A nanobody against the DUF7674 domain-containing protein, edit by edit

The surface at stake is a mostly helical face of the DUF7674 domain-containing protein from Gammaproteobacteria. Two stretches of its chain form it, together with a short loop and the chain's first residue. Its character is mixed: a greasy patch sits beside small polar groups and several acidic side chains.

Target sequence: MISGKEALNEILTLFPQLSEEVEEDEGLLHLQIGTFSHLAQSFIDSGNSGEFSKVCSLFVKLFPSADSDLENALNVSFLEHLDFIDGKCNKSWAYEAMPREMRKAWDEMEEYNAKIHGPR

The binder is a nanobody, a single antibody domain that reaches its target mainly through three loops, CDR1, CDR2 and CDR3. Residues are numbered sequentially along each chain shown.

Starting binder sequence: EVQLVESGGGLVQPGGSLRLSCAASGYTISDFKVGWYRQAPGKGREFVAAIFYSGLTFYADSVKGRFTISRDNSKNTVYLQMNSLRAEDTAVYYCAATGPGGEATDYWGQGTQVTVSS

In silico complex, binder last:
């Protein structure tokens, strides 16, 4: 299985611009994964399909083999943080660009959140 | 205590099939993500396939289209159907379970040998 520490090492290898913030939050896995989600959202919002594709490829590598702590962080601090609805309430290009398995994982987290918290 | 026991390994010719089983005791398998991992001699352990408690499945690219992970809740067992086996599939196969939420811990089986002879 992949640990939170191993996942962050892979994240920082692919996105070294996160190093300072991630290192400042050492020991706080959910904040560190939240930093990664914020970067992913910036790629979505700016239409950066190339960088978003790198995020997706890393996610589908990490998510299925994650240990308990990392899996929880990838659900509630990564997937839950992603917003694919544009200002006209349409699905963004990035939603359709996700690998099928990643898109299903996001859909399941959104269904869970709607059940618990109601519509966003 | 949670226990996972793998079975169904053996010797098979290239192009053959095997079905691995991961039988759980001490917990309900549908509450866990269950994954298959394999380790060939002199190599690190690599991910093969996973099934989440929701039924969502993932596969490594090297096995996609050839292997199928499934779950039978009535038998408290997860299966890995391996078709079109190749020499590079030779490894010890491990199942592992991760619990949802809270202070869930990770559990490993002891492994089952799969040998694909050329």
């Amino acid at each position: 299985m992949i640990s939170g520490k191993e996942a962050l090492n892979e994240i920082l290898t692919l996105f070294p611009q996160l190093s300072e913030e991630v290192e400042e939050d050492e020991g706080l896995l959910h904040l560190q994964i939240g930093t990664f989600s914020h970067l992913a959202q910036s790629f979505i919002d700016s239409g950066n399909s190339g960088e978003f594709s790198k995020v997706c490829s890393l996610f589908v590598k990490l998510f299925p083999s994650a240990d308990s702590d990392l899996e929880n962080a990838l659900n509630v601090s990564f997937l839950e943080h992603l917003d694919f609805i544009d200002g006209k309430c349409n699905k963004s290009w990035a939603y359709e660009a996700m690998p099928r398995e990643m898109r299903k994982a996001w859909d399941e987290m959104e269904e869970y959140n709607a059940k618990i918290h109601g519509p966003r | 205590e949670v226990q996972l026991v793998e079975s169904g390994g053996g010797l098979v010719q290239p192009g053959g099939s095997l079905r691995l089983s991961c039988a759980a005791s001490g917990y309900t398998i549908s509450d866990f993500k269950v994954g298959w991992y394999r380790q060939a001699p002199g190599k690190g352990r690599e991910f093969v396939a996973a099934i989440f408690y929701s039924g969502l499945t993932f596969y490594a690219d090297s096995v996609k289209g050839r292997f199928t992970i499934s779950r039978d809740n009535s038998k408290n067992t997860v299966y890995l159907q391996m078709n079109s086996l190749r020499a590079e599939d030779t490894a010890v196969y491990y199942c592992a379970a991760t619990g949802p939420g809270g202070e869930a811990t990770d559990y490993w089986g002891q492994g089952t040998q799969v040998t694909v002879s050329s």

In the starting design, the binder's CDR2 residues Phe52 and Phe58 lay against the target's Phe63 and Pro64, while Leu56 packed on Lys104 and Ala105. In CDR1, Lys33 paired its positive charge with the target's Glu71. CDR3 covered Met1, Asp67 and Ser68, and framework residues Tyr37, Phe47 and Trp108 filled in around Met1, Pro64 and Ser65.

Structures and binding outcomes alike are computed, not measured, so every effect on binding below is a prediction. Each round edited the running best, and a variant replaced it only if predicted to bind better.

Round 1 made two edits in CDR3: Thr98 to Pro and Ala104 to Pro. Thr98 packed on the target's Asp67 and Ser68, and Ala104 only grazed Ser68. Judged against the running best, the variant's hold on the target was predicted to be looser. Its modelled placement was too uncertain to read new contacts. Proline restricts the backbone and lacks threonine's hydroxyl, which may have disturbed the loop, but the two edits can't be separated.

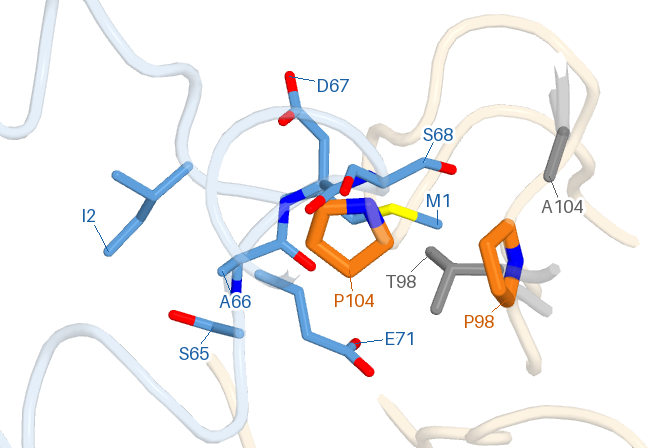
Thr98 to Pro and Ala104 to Pro, laid onto the earlier design's pose, with the old side chains gray, the new ones orange and target residues including Asp67, Ser68 and Glu71 blue. Each close-up shows one of several predicted models, with close polar atoms joined by dashes; the text counts only contacts that most of the models share.

Round 2 changed Gly102 to Pro and Thr105 to Lys, both in CDR3. Gly102 had no steady contact, and Thr105 made slight contact with the target's Ser68. Set against the running best, this variant was predicted to be a much stronger binder, and it became the new running best. Pro102 lightly touched Asn72, and the backbone of residue 105, not the lysine side chain, hydrogen-bonded to Ser68. Proline may have steadied a flexible loop, though the pair shares the credit.

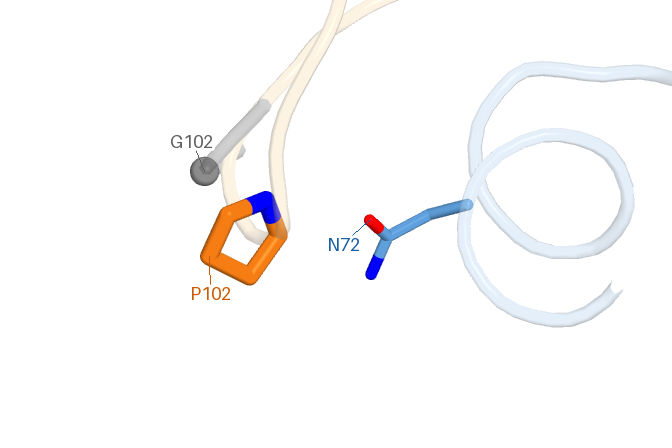
Gly102 to Pro, drawn with the target's Asn72.

Round 3 changed Asp31 to Thr in CDR1, at a position with no steady contact to the target. For this variant, we'd expect binding to be stronger than the running best's, so the edit was kept. Thr31 made no steady contact either, so the contacts don't explain the gain. One possibility is that losing a negative charge helped against a target surface rich in acidic residues.

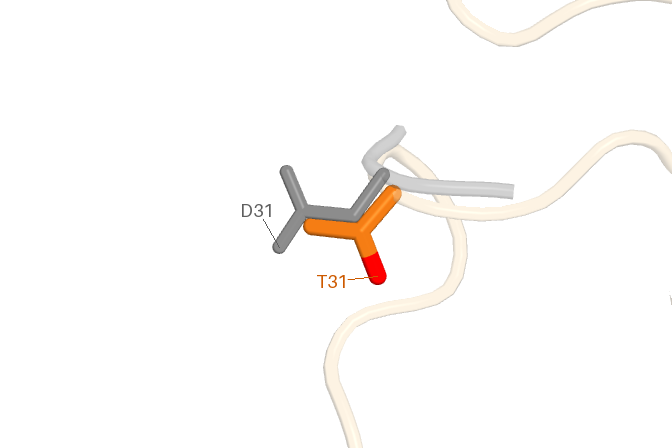
Asp31 to Thr, with no target residue close enough to be drawn.

Round 4 changed two CDR2 residues, Phe52 to Gly and Ser54 to Ile. Phe52 packed on the target's Phe63 and Pro64, and Ser54 hydrogen-bonded to Glu108. Predicted affinity went down sharply. No new contacts could be read reliably. Glycine has no side chain to cover the greasy patch, and isoleucine can't hydrogen-bond through its side chain; either loss, or both, could be responsible.

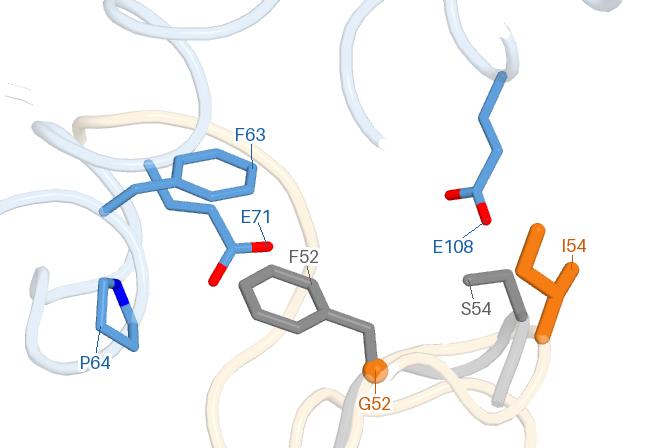
Phe52 to Gly and Ser54 to Ile, laid onto the earlier design's pose, with the target's Phe63, Pro64, Glu71 and Glu108.

Round 5 paired Thr57 to His in CDR2 with Asp106 to Thr in CDR3. Thr57 lightly touched the target's Glu101. Asp106 packed on Met1 and Asp67 and hydrogen-bonded to Ser68, at both its backbone and its side chain, despite sitting near the like charge of Asp67. The two edits were predicted to leave the binder far less sticky toward the target. The interface could not be placed with confidence. Threonine is shorter than aspartate and may not have kept the Ser68 bonds, but the histidine may also have contributed.

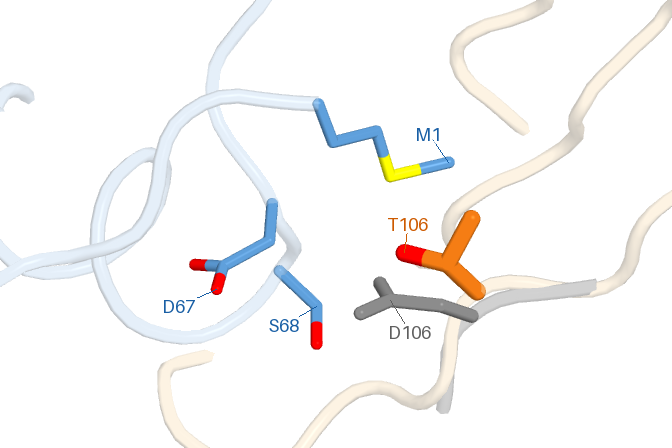
Asp106 to Thr, laid onto the earlier design's pose, with the target's Met1, Asp67 and Ser68.

Round 6 changed Phe58 to Leu in CDR2. Phe58 packed on the target's Phe63, Pro64 and Glu101. Computed for this edit: much weaker binding to the target. The model offered no dependable view of Leu58's contacts. Leucine is still greasy but smaller and without an aromatic ring, so it probably covered this patch less well.

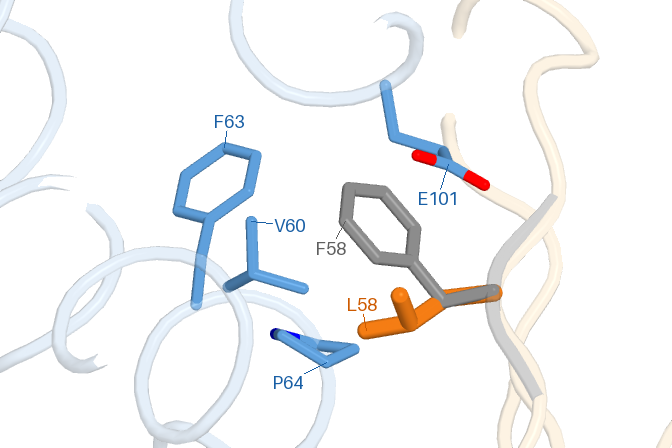
Phe58 to Leu, laid onto the earlier design's pose, with the target's Val60, Phe63, Pro64 and Glu101.

Round 7 changed Gly101 to Asn and Asp106 to Asn, both in CDR3. Gly101 brushed the target's Asn72, while Asp106 held Ser68 and packed on Met1 and Asp67. Judged against the running best, the variant's grip was predicted to be looser. Yet Asn106 kept the packing and the bonds to Ser68 and removed the like charge near Asp67, and Asn101 still brushed Asn72. The contacts don't explain the loss.

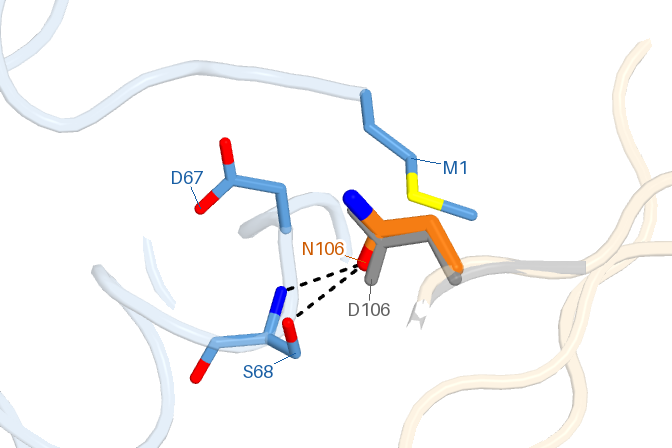
Asp106 to Asn, with the target's Met1, Asp67 and Ser68.

Round 8 changed Ser54 to Leu in CDR2, alone this time. Ser54 hydrogen-bonded to the target's Glu108. The variant, set against the running best, was predicted to be a much weaker binder. Leu54 lay against Glu108 and Glu111 instead. A greasy side chain can't replace the hydrogen bond and is a poor partner for two acidic residues, which likely accounts for the drop.

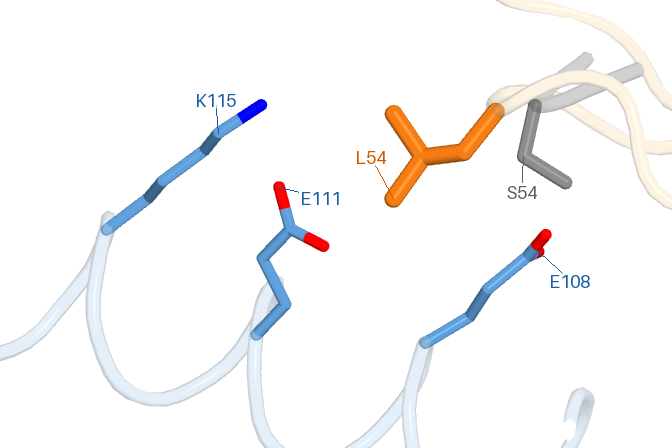
Ser54 to Leu, with the target's Glu108, Glu111 and Lys115.

Round 9 changed Lys33 to Leu in CDR1 and Tyr107 to Leu in CDR3. Lys33 formed a salt bridge with the target's Glu71 and hydrogen-bonded to the backbone of Pro64 and Ala66; Tyr107 only skimmed Met1. For this variant, we'd expect binding to be much weaker than the running best's. Its contacts could not be resolved. Leucine can offer neither the charge nor the hydrogen bonds of Lys33, a likely reason, although Tyr107 changed too.

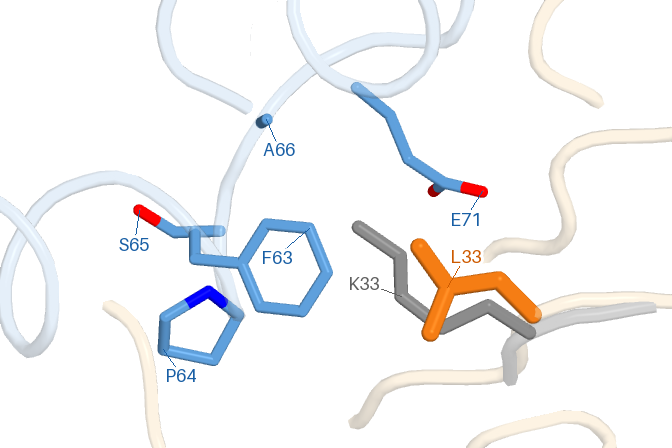
Lys33 to Leu, laid onto the earlier design's pose, with the target's Phe63, Pro64, Ser65, Ala66 and Glu71.

Round 10 changed Ala104 to Gly in CDR3, where Ala104 made only slight contact with the target's Ser68. Predicted affinity went up, and the edit was carried forward. The backbone of Gly104 now hydrogen-bonded to Ser68. Glycine is smaller and more flexible than alanine, which may have let the loop come into position.

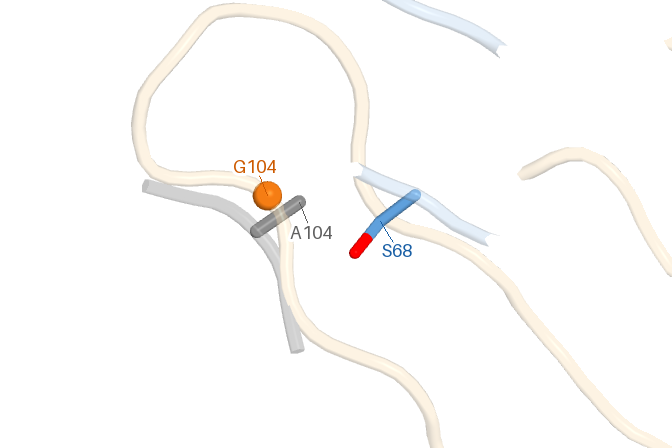
Ala104 to Gly, with the target's Ser68.

Round 11 changed Lys33 to Arg. Lys33 still bridged to the target's Glu71, bonded to the backbone of Pro64 and Ala66, and packed on Pro64. The edit was predicted to make the binder far less sticky toward the target. No trustworthy contacts emerged for Arg33. Since arginine keeps the positive charge, charge alone seems not to be enough; its bulkier end may not fit where lysine did.

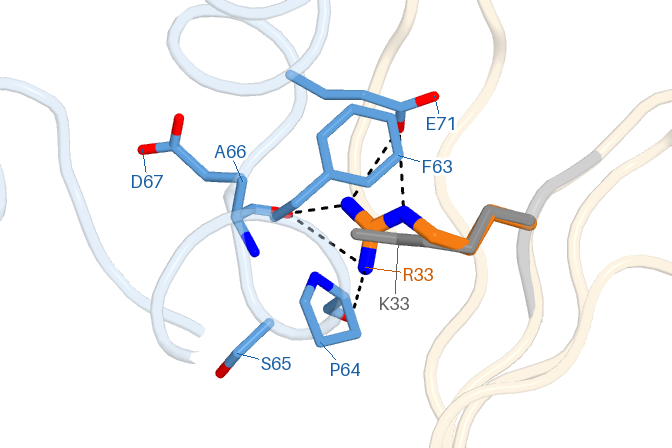
Lys33 to Arg, with target residues including Pro64, Ala66 and Glu71.

Round 12 changed Gly99 to Ala in CDR3. Gly99 lightly touched the target's Ser68 and Glu71. Computed for this edit: weaker binding to the target. Ala99 kept only the touch on Ser68, while the binder's Ala50 newly packed on Pro64. Even one added methyl group may be too much in a close-fitting spot.

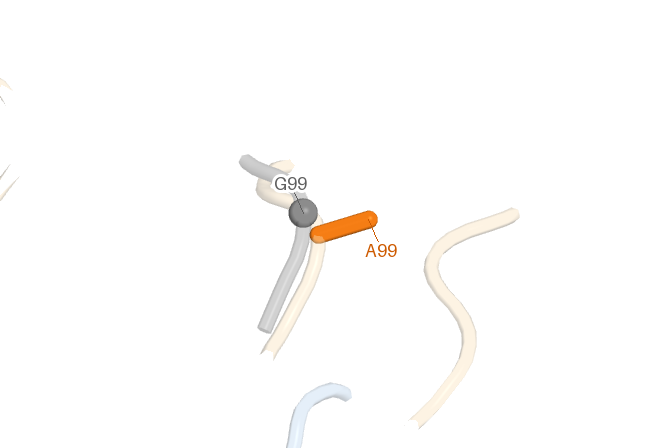
Gly99 to Ala, with no target residue close enough to be drawn.

Round 13 changed Leu56 to Ile in CDR2 and Ala97 to Pro at the start of CDR3. Leu56 packed on the target's Glu101, Lys104 and Ala105; Ala97 grazed Met1. Judged against the running best, the variant's hold was predicted to be far looser. Its pose was too doubtful to interpret. Proline may have bent the base of CDR3, but the isoleucine's differently branched shape could matter as well.

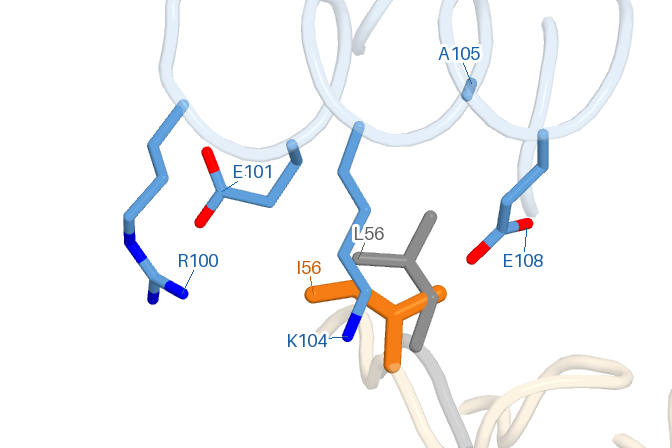
Leu56 to Ile, laid onto the earlier design's pose, with the target's Arg100, Glu101, Lys104, Ala105 and Glu108.

Round 14 changed Tyr53 to Trp in CDR2 and Lys105 to Pro in CDR3. Tyr53 had no steady contact, and Lys105 slightly touched the target's Ser68. Set against the running best, the variant was predicted to be a much weaker binder. Nothing firm could be said about its new contacts. Proline's rigid backbone may not suit this part of the loop, though bulky Trp53 can't be ruled out.

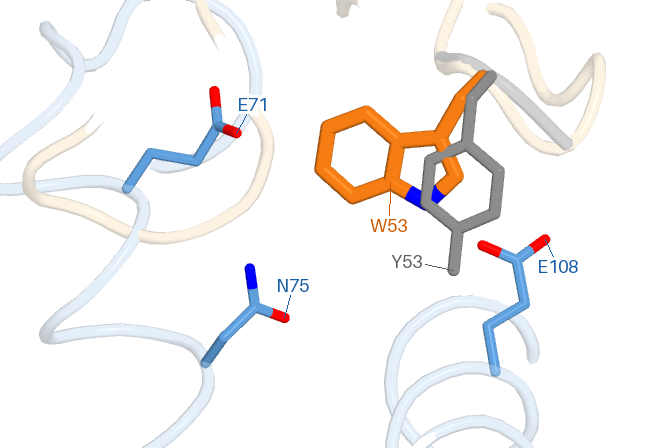
Tyr53 to Trp, laid onto the earlier design's pose, with the target's Glu71, Asn75 and Glu108.

Round 15 changed Phe58 to His in CDR2 and Pro102 back to Gly in CDR3. Phe58 packed on the target's Phe63, Pro64 and Glu101; Pro102 brushed Asn72. For this variant, we'd expect binding to be much weaker than the running best's. His58 kept Pro64 and Glu101 but lost Phe63, Gly102 touched nothing steadily, and Leu56 let go of Ala105. Lys33 gained a bond to the backbone of Phe63, and the backbone bond to Ser68 moved from Gly104 to Lys105. Histidine is more polar than phenylalanine and so less suited to a greasy patch, but losing Pro102 may also have hurt.

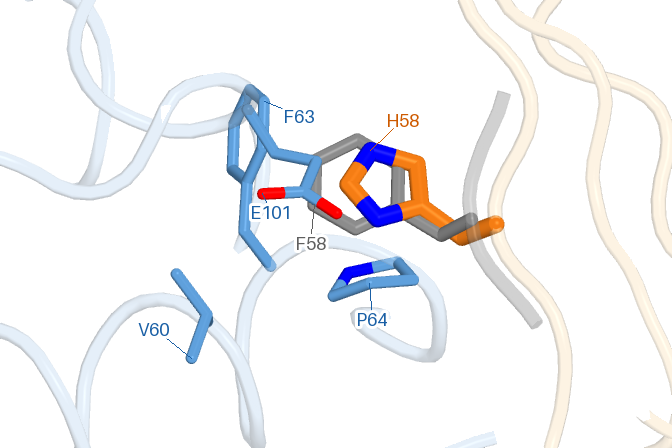
Phe58 to His, with the target's Val60, Phe63, Pro64 and Glu101.

Round 16 changed Thr98 to Ile in CDR3. Thr98 packed on the target's Met1, Asp67 and Ser68 and hydrogen-bonded to Glu71. Predicted affinity went down sharply. Ile98's contacts could not be modelled with confidence. Isoleucine has a similar branched shape but no hydroxyl, so the lost bond to Glu71 is a likely cause.

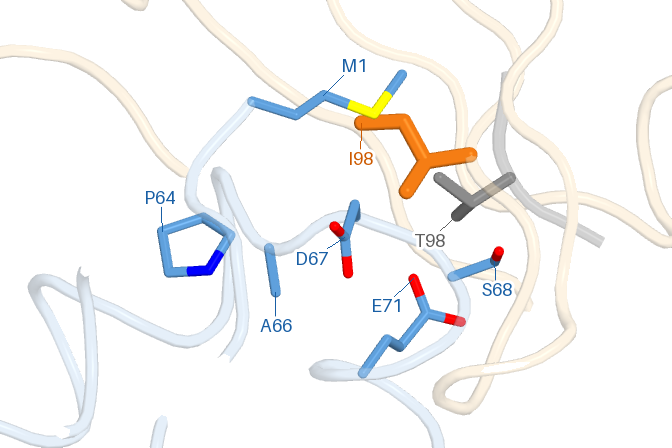
Thr98 to Ile, laid onto the earlier design's pose, with target residues including Met1, Asp67, Ser68 and Glu71.

Round 17 changed Ser54 to Lys in CDR2 and Pro102 to His in CDR3. Ser54 hydrogen-bonded to the target's Glu108, and Pro102 brushed Asn72. The pair was predicted to make the binder less sticky toward the target. Lys54 packed on Glu108 and formed a salt bridge with Glu111, but His102 had no steady contact. The backbones of Gly99 and Lys105 bonded to Ser68 while Gly104's did not. The new salt bridge evidently didn't make up for what was lost, perhaps serine's hydrogen bond or proline's stiffness.

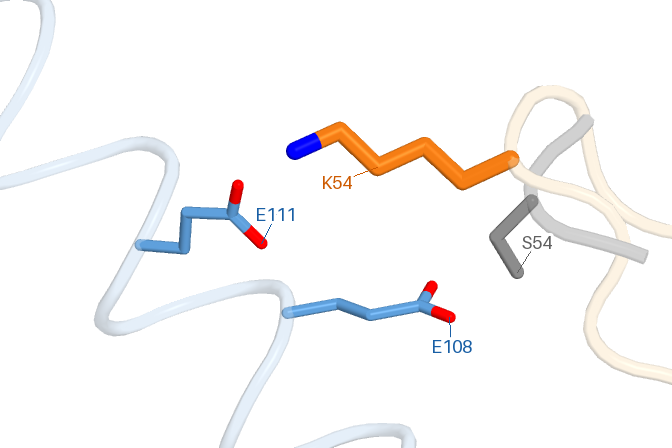
Ser54 to Lys, with the target's Glu108 and Glu111.

Round 18 changed Gly101 to Ser in CDR3, where Gly101 lightly touched the target's Asn72. Computed for this edit: essentially unaltered binding to the target, so the running best stood. Ser101 packed more fully on Asn72, and the backbones of Gly99 and Lys105 took over the Ser68 bond from Gly104. These gains and losses may simply have cancelled out.

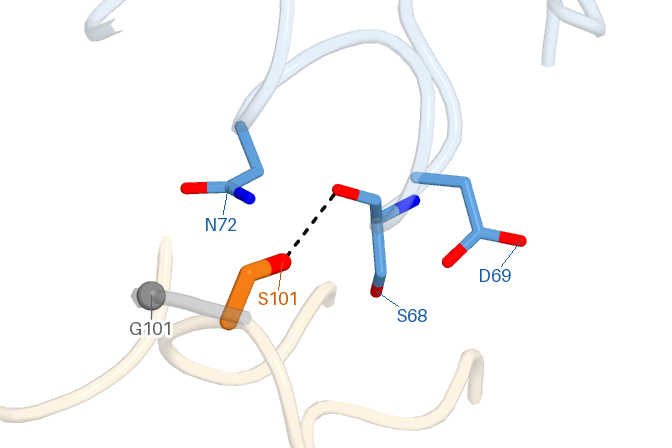
Gly101 to Ser, with the target's Ser68, Asp69 and Asn72.

The overall best was therefore the design from round 10, carrying Asp31 to Thr, Gly102 to Pro, Ala104 to Gly and Thr105 to Lys. It was predicted to bind far better than the starting design.

Final binder sequence: EVQLVESGGGLVQPGGSLRLSCAASGYTISTFKVGWYRQAPGKGREFVAAIFYSGLTFYADSVKGRFTISRDNSKNTVYLQMNSLRAEDTAVYYCAATGPGPEGKDYWGQGTQVTVSS

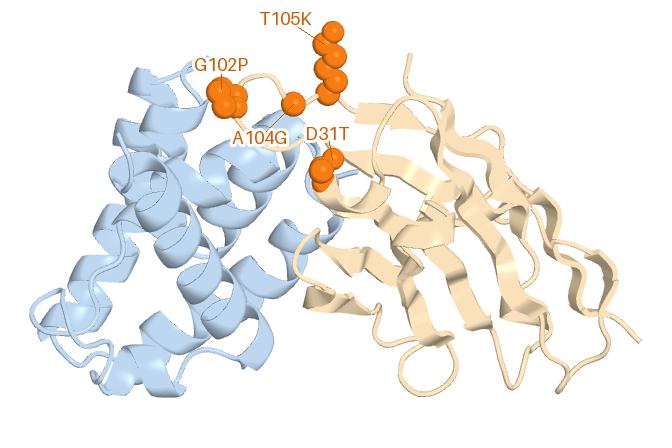
The whole final complex, with the target pale blue, the binder pale orange and the side chains that differ from the start shown as orange spheres.

What does this target want from a binder? The predictions favor a large, greasy aromatic at position 58 against Phe63 and Pro64; neither leucine nor, in a paired edit, histidine served. Phe52 covers the same patch and probably matters too, though it was only tested alongside another edit. Position 33 favors lysine specifically, set against Glu71, since arginine failed despite its charge. Position 54 favors a small polar serine beside Glu108: leucine did badly alone, and isoleucine and lysine did no better in pairs. Position 98 favors threonine, whose hydroxyl can reach Glu71.

In CDR3, the predictions favor aspartate at 106, although both replacements came with other edits, and glycine at 99 and 104. They also favor proline at 102 together with lysine at 105, whose separate shares remain unknown. Position 101 tolerates serine. The things to avoid are greasy side chains facing the acidic residues, extra bulk at position 99, and prolines placed elsewhere in CDR3, where every variant that included one was predicted to be weaker. Finally, Asp31 to Thr is a reminder that a residue without steady contacts can still affect predicted binding.